Our target is an RNA polymerase sigma factor 70 region 4 type 2 domain-containing protein from Mycoplasmatota.

Target sequence: MKDKKDIETVDYYVNLFEQYHNFLTQNQKQVFQLYFYEDLSYSEIAEVLATSRTAAYDTLKKCLNKLEKIASKM

Starting nanobody, numbered sequentially along the chain: QVQLQESGGGLVQAGGSLRLSCAVSGITFSSAMLYWYRQAPGKQRELVAIISSFGYQAYADSAKGRFTISRDNTKNTVYLQMDNLKPEDTAVYYCNARVLSLSYWGQGTQVTVSS

Every structure and binding outcome here is a computational prediction, and none comes from an experiment.

## Trial 1: M33Q

The M33Q substitution sharply reduces predicted affinity for the target. Met33, in the binder's CDR1 loop, rests against the target's Asn15. Glutamine might seem a natural partner for an asparagine, yet it leaves no reliable model of the complex, which suggests that this spot prefers a nonpolar side chain. The starting design remains the parent, our best design so far.

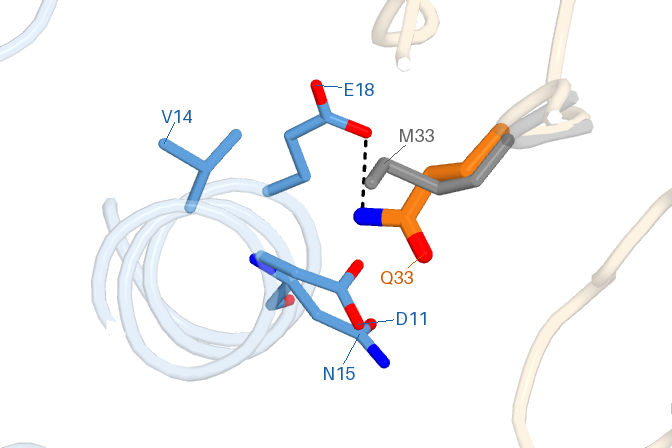
Here is M33Q, with the old side chain in gray, the new one in orange, and target residues Asp11, Val14, Asn15 and Glu18 in blue. Each close-up shows one of several predicted models, with close polar atoms joined by dashes; only those that persist from model to model count as bonds in the text.

## Trial 2: Y56L

If we make Y56L, recognition of the target is predicted to improve. Tyr56, in the binder's CDR2, lies on a hydrophobic patch formed by the target's Val10, Val14, Phe36 and Tyr37, and hydrogen bonds to the backbone of Phe36. Leucine gives up that bond but still touches the whole patch, so a good nonpolar fit seems to matter more here. We carry Y56L forward.

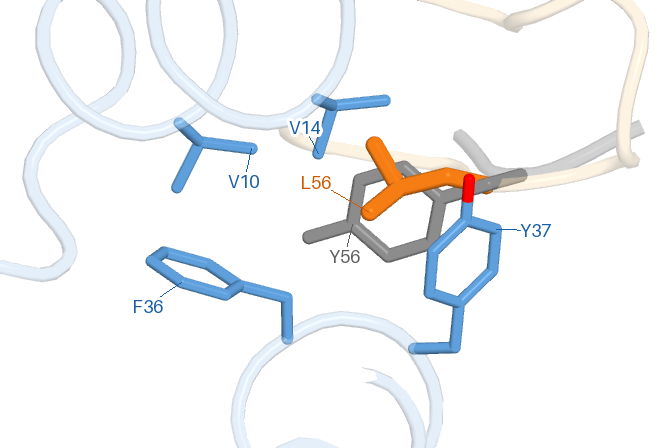
Y56L is shown with target residues Val10, Val14, Phe36 and Tyr37.

## Trial 3: S31N

The outcome of S31N is no real change in computed binding. Neither serine nor asparagine makes a lasting contact with the target from this CDR1 position, so the new amide apparently finds no partner. We keep Ser31.

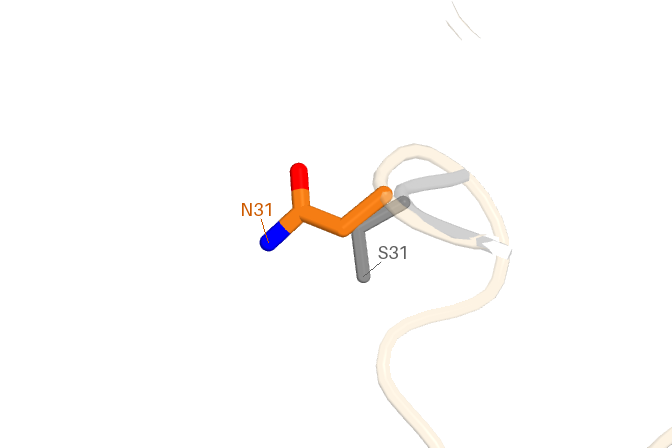
S31N is shown with no target residue near enough to draw.

## Trial 4: A58H

Introduced into the parent, A58H produces a large loss in predicted binding. Ala58, in the binder's CDR2, sits against the target's Val10, and with histidine the binder can no longer be placed with confidence. A polar ring is probably too much for a space that suits a methyl group. Alanine stays.

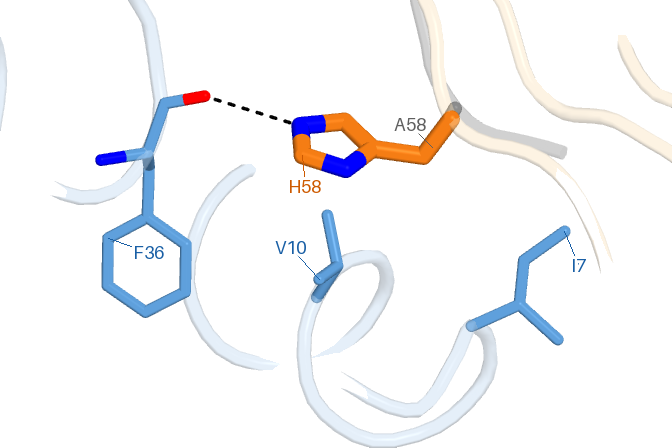
A58H appears beside target residues Ile7, Val10 and Phe36.

## Trial 5: L56I

Following L56I, predicted affinity falls far below that of the parent. The binder's Leu56 covers the target's Val10, Val14, Phe36 and Tyr37, whereas isoleucine yields no convincing bound arrangement. Notice that these are isomers, equal in size and both hydrophobic. That points to shape: isoleucine branches at the beta carbon, next to the backbone, and may fit the patch poorly. We keep leucine.

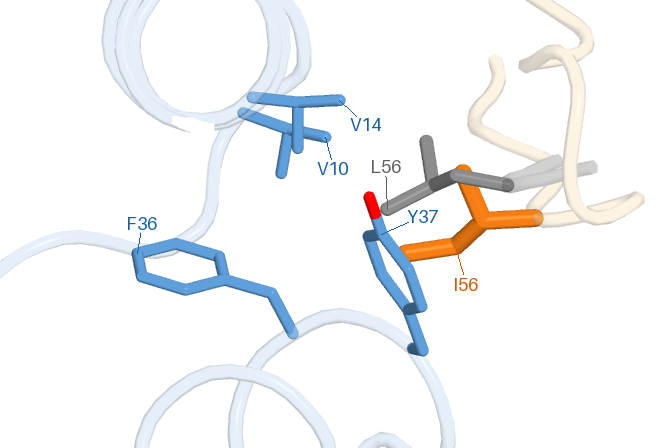
Here we see L56I with target residues Val10, Val14, Phe36 and Tyr37.

## Trial 6: S31L

Against the target, the S31L form is predicted to perform on a par with the parent. This time the side chain in CDR1 is larger and hydrophobic, but like serine it forms no persistent contact. The position appears to lie outside the interface, and the mutation is not carried forward.

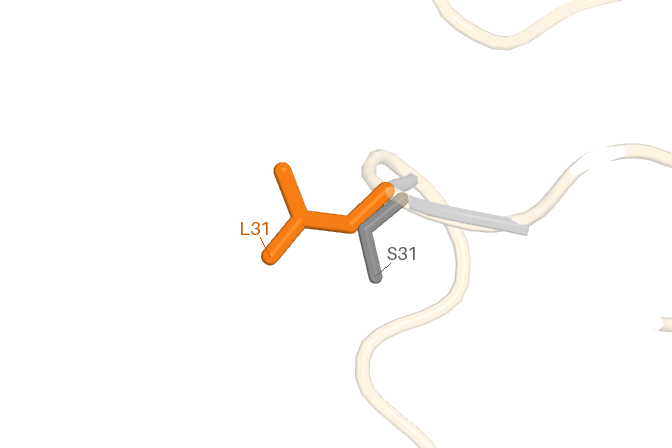
This is S31L, with no target residue within drawing distance.

## Trial 7: S52H

The S52H substitution greatly reduces modelled affinity. Ser52, in the binder's CDR2, hydrogen bonds to the target's Glu18. Histidine can also donate a hydrogen bond, but no dependable complex emerges with it. The likely difficulty is geometry, since a bulky ring cannot easily put its donor where a short hydroxyl sits. Serine remains.

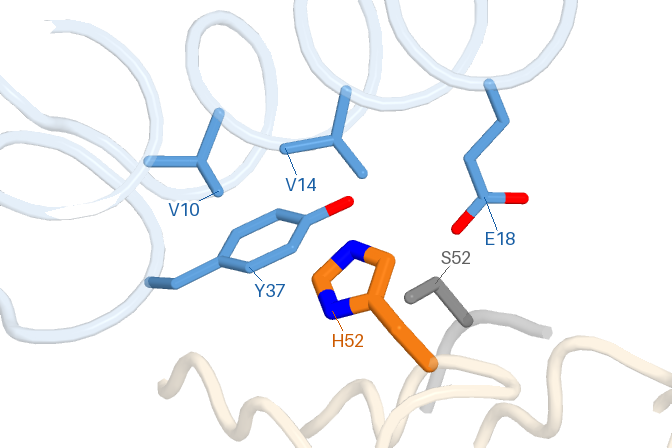
S52H is drawn with target residues Val10, Val14, Glu18 and Tyr37.

## Trial 8: F54H

If we make F54H, recognition of the target is expected to deteriorate. Phe54, in the binder's CDR2, nestles among the target's Phe17, Glu18, His21 and Tyr37, while its backbone hydrogen bonds to Glu18. Histidine retains only the contact with Tyr37.

The change spreads along the loop, as the binder's Ser52 and Ser53 lose their hydrogen bonds to Glu18. Binder Met33 gains a contact with target Val14, and binder Tyr35 a hydrogen bond to target Asn15, but these do not compensate. We can infer that the larger, less polar phenyl ring helps seat the whole loop. Phe54 stays.

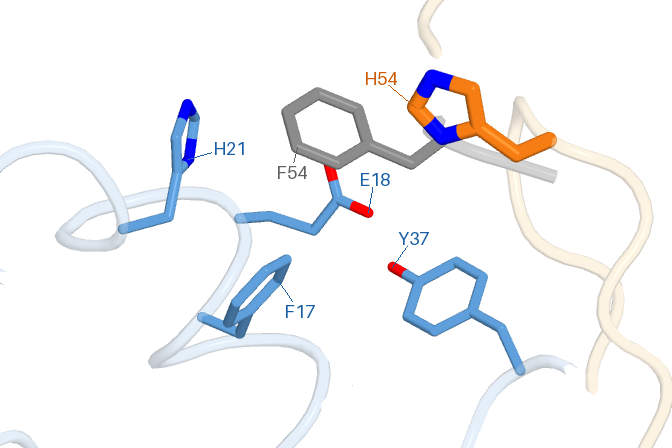
F54H appears with target residues Phe17, Glu18, His21 and Tyr37.

## Trial 9: I50G

The outcome of I50G is a large loss of predicted binding. Ile50, in the binder's CDR2, presses against Ile7 and Asp11, one helical turn apart on the target. With glycine, the binder's position becomes uncertain. Removing the side chain probably leaves a gap and may also loosen the backbone. We keep isoleucine.

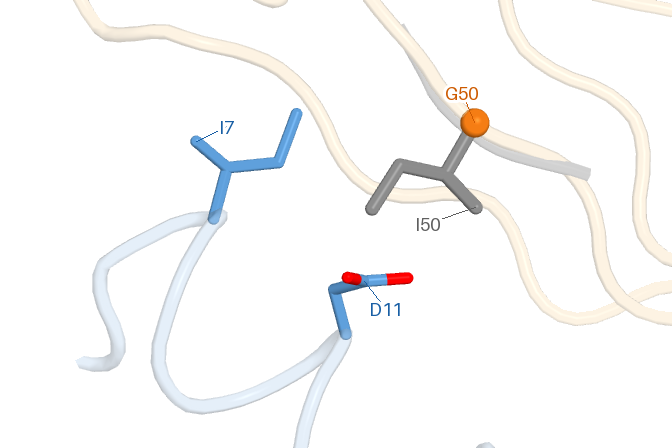
Here is I50G beside target residues Ile7 and Asp11.

## Trial 10: F54R

Introduced into the parent, F54R produces a steep loss in computed binding. You might imagine arginine pairing with the target's Glu18, but the variant has no trustworthy bound structure. The binder's Phe54 also touches the target's Phe17, His21 and Tyr37, and a flexible, charged chain is presumably a poor replacement among those rings. The parent is unchanged.

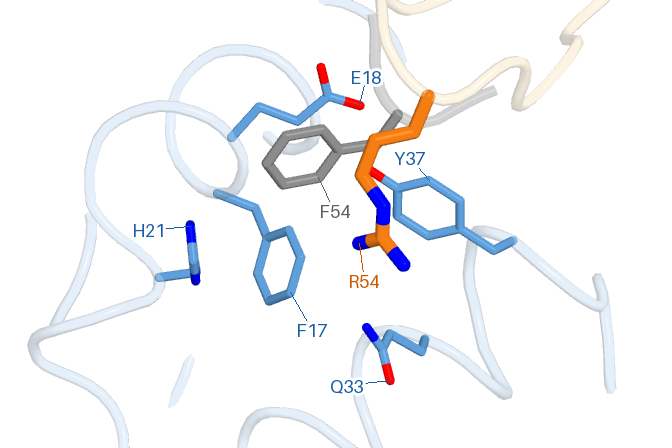
F54R is laid onto the parent's pose, with target residues Phe17, Glu18, His21, Gln33 and Tyr37.

## Trial 11: F54I

Following F54I, predicted affinity decreases greatly relative to the parent. Of phenylalanine's partners on the target, isoleucine reaches only Tyr37. The binder also loses the hydrogen bonds from Ser52 and the Ser53 backbone to target Glu18, and its Leu56 parts from target Val10. New contacts from binder Met33 to target Val14 and Glu18 do not rescue it. Hydrophobicity alone seems insufficient, and the site appears to want a flat, nonpolar ring. We retain Phe54.

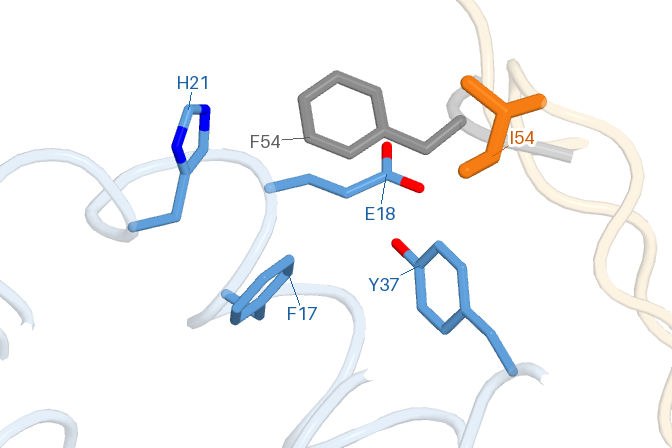
F54I is shown with target residues Phe17, Glu18, His21 and Tyr37.

## Trial 12: M33L

Against the target, the M33L form is predicted to perform worse than the parent. In this parent, Met33 of CDR1 only grazes the target's Asp11, Asn15 and Glu18, while leucine settles against Asn15. The contacts do not explain the loss. Since glutamine also fares poorly, methionine may help by being both flexible and nonpolar, and it stays.

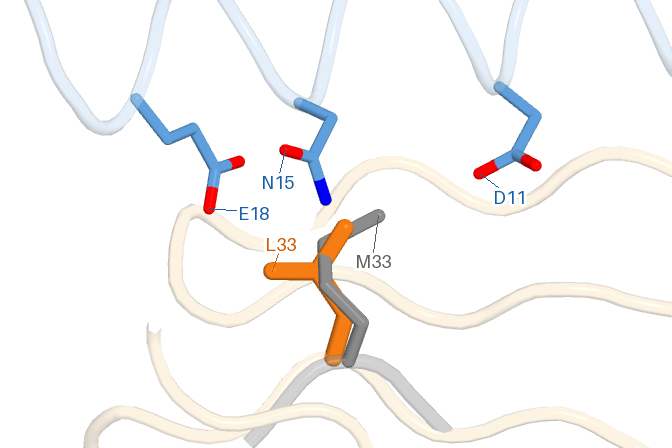
Here we see M33L with target residues Asp11, Asn15 and Glu18.

## Trial 13: L56V

The L56V substitution severely reduces predicted affinity. From this CDR2 position, valine still touches the target's Val14 and Tyr37 but misses Val10 and Phe36. A new contact between binder Ala58 and target Ile7 does not make up the difference. Valine looks too short to span the patch, and it shares isoleucine's beta branch. Leucine remains.

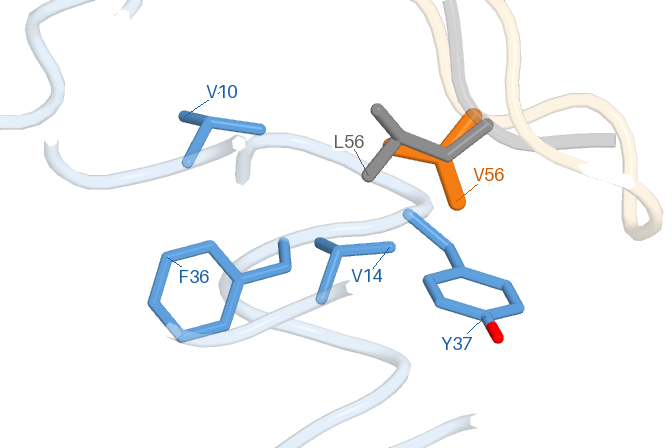
L56V is drawn with target residues Val10, Val14, Phe36 and Tyr37.

## Trial 14: L56F

If we make L56F, modelled recognition of the target deteriorates. Phenylalanine preserves leucine's contacts with the target's Val10, Val14 and Tyr37, but loses Phe36. Both phenylalanine and tyrosine trail leucine here, so the patch seems to accommodate a ring while fitting leucine's branched tip better. We keep the parent.

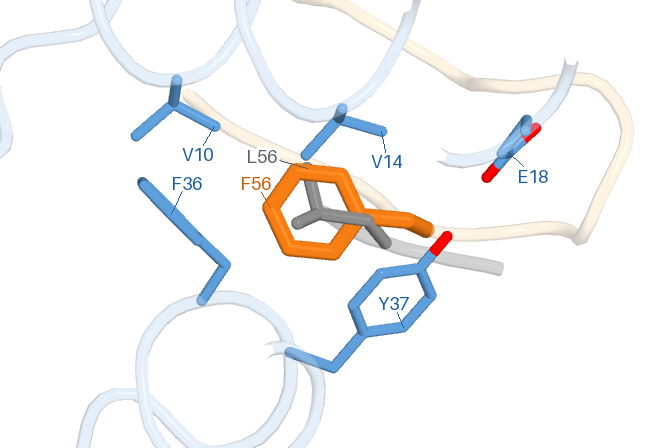
L56F appears with target residues Val10, Val14, Glu18, Phe36 and Tyr37.

## Trial 15: Y35R

The outcome of Y35R is a gain in predicted binding. Tyr35, in the binder's CDR1, lies against the target's Asp11 and hydrogen bonds to it. Arginine replaces this with a salt bridge, offering a positive charge to the carboxylate.

The surroundings adjust too. The binder's Met33 gains contacts with target Asp11 and Val14, and its framework residue Leu47 now meets Asp11, while Arg98 in CDR3 loses its own salt bridge to that aspartate. So Asp11 trades one arginine for another, and the benefit may come from a better placed charge with closer packing around it. We carry Y35R forward alongside Y56L.

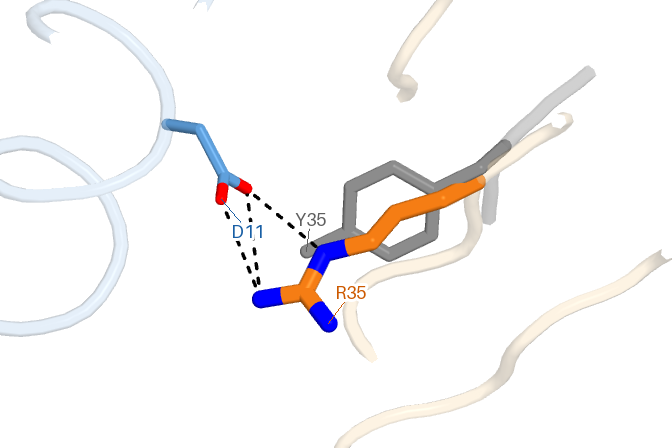
Here is Y35R beside target residue Asp11.

## Trial 16: L100A

Introduced into the new parent, L100A produces essentially no net change in computed binding. Leu100, in the binder's CDR3, leans on the target's Gln19, whereas alanine only brushes Asn15 and Gln19. A hydrophobic contact with this polar part of the target apparently contributes little. We keep Leu100.

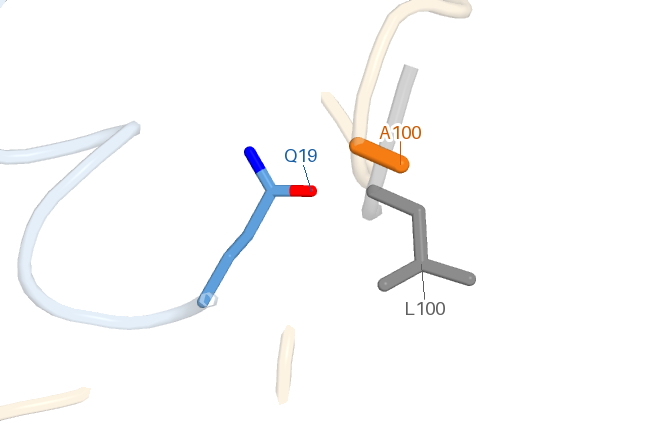
L100A is shown with target residue Gln19.

## What the predictions favor

The best design overall is Y35R/Y56L. It is predicted to bind far better than the starting nanobody, although confidence in its modelled interface is only moderate.

Its sequence is: QVQLQESGGGLVQAGGSLRLSCAVSGITFSSAMLRWYRQAPGKQRELVAIISSFGLQAYADSAKGRFTISRDNTKNTVYLQMDNLKPEDTAVYYCNARVLSLSYWGQGTQVTVSS

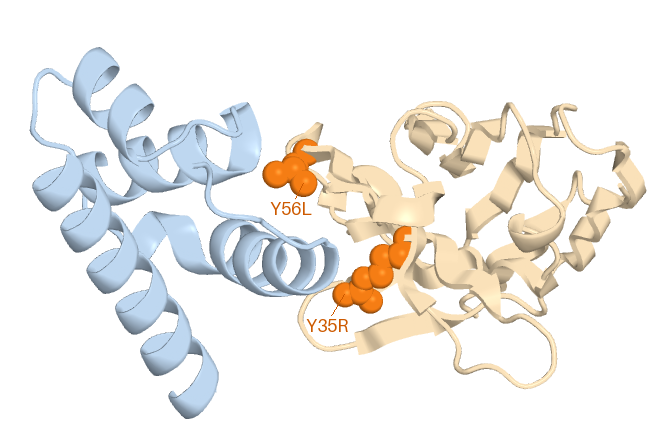
This is the whole final complex, with the target in pale blue, the binder in pale orange and the Y35R/Y56L side chains as orange spheres.

So what does this target want? The predictions favor a binder that fits its helical surface closely and supplies partners for two acidic residues. For the target's Asp11, they favor arginine at binder position 35, with the nonpolar Met33, Leu47 and Ile50 packed nearby. For the target's Glu18, they favor hydrogen bonds from the binder's small Ser52 and Ser53 and the adjoining backbone.

Shape matters at the hydrophobic sites. Binder position 54 does best with phenylalanine's flat ring against the target's Phe17, His21 and Tyr37. Binder position 56 does best with leucine spanning the target's Val10, Val14, Phe36 and Tyr37. Binder positions 31 and 100 tolerate the mutations tried but gain nothing from them.

On the binder, the predictions argue against bulk such as histidine at 52 or 58, against removing the side chain at 50, and against glutamine or leucine at 33. They also disfavor polar, charged or aliphatic replacements at 54, and aromatic or, above all, beta-branched side chains at 56.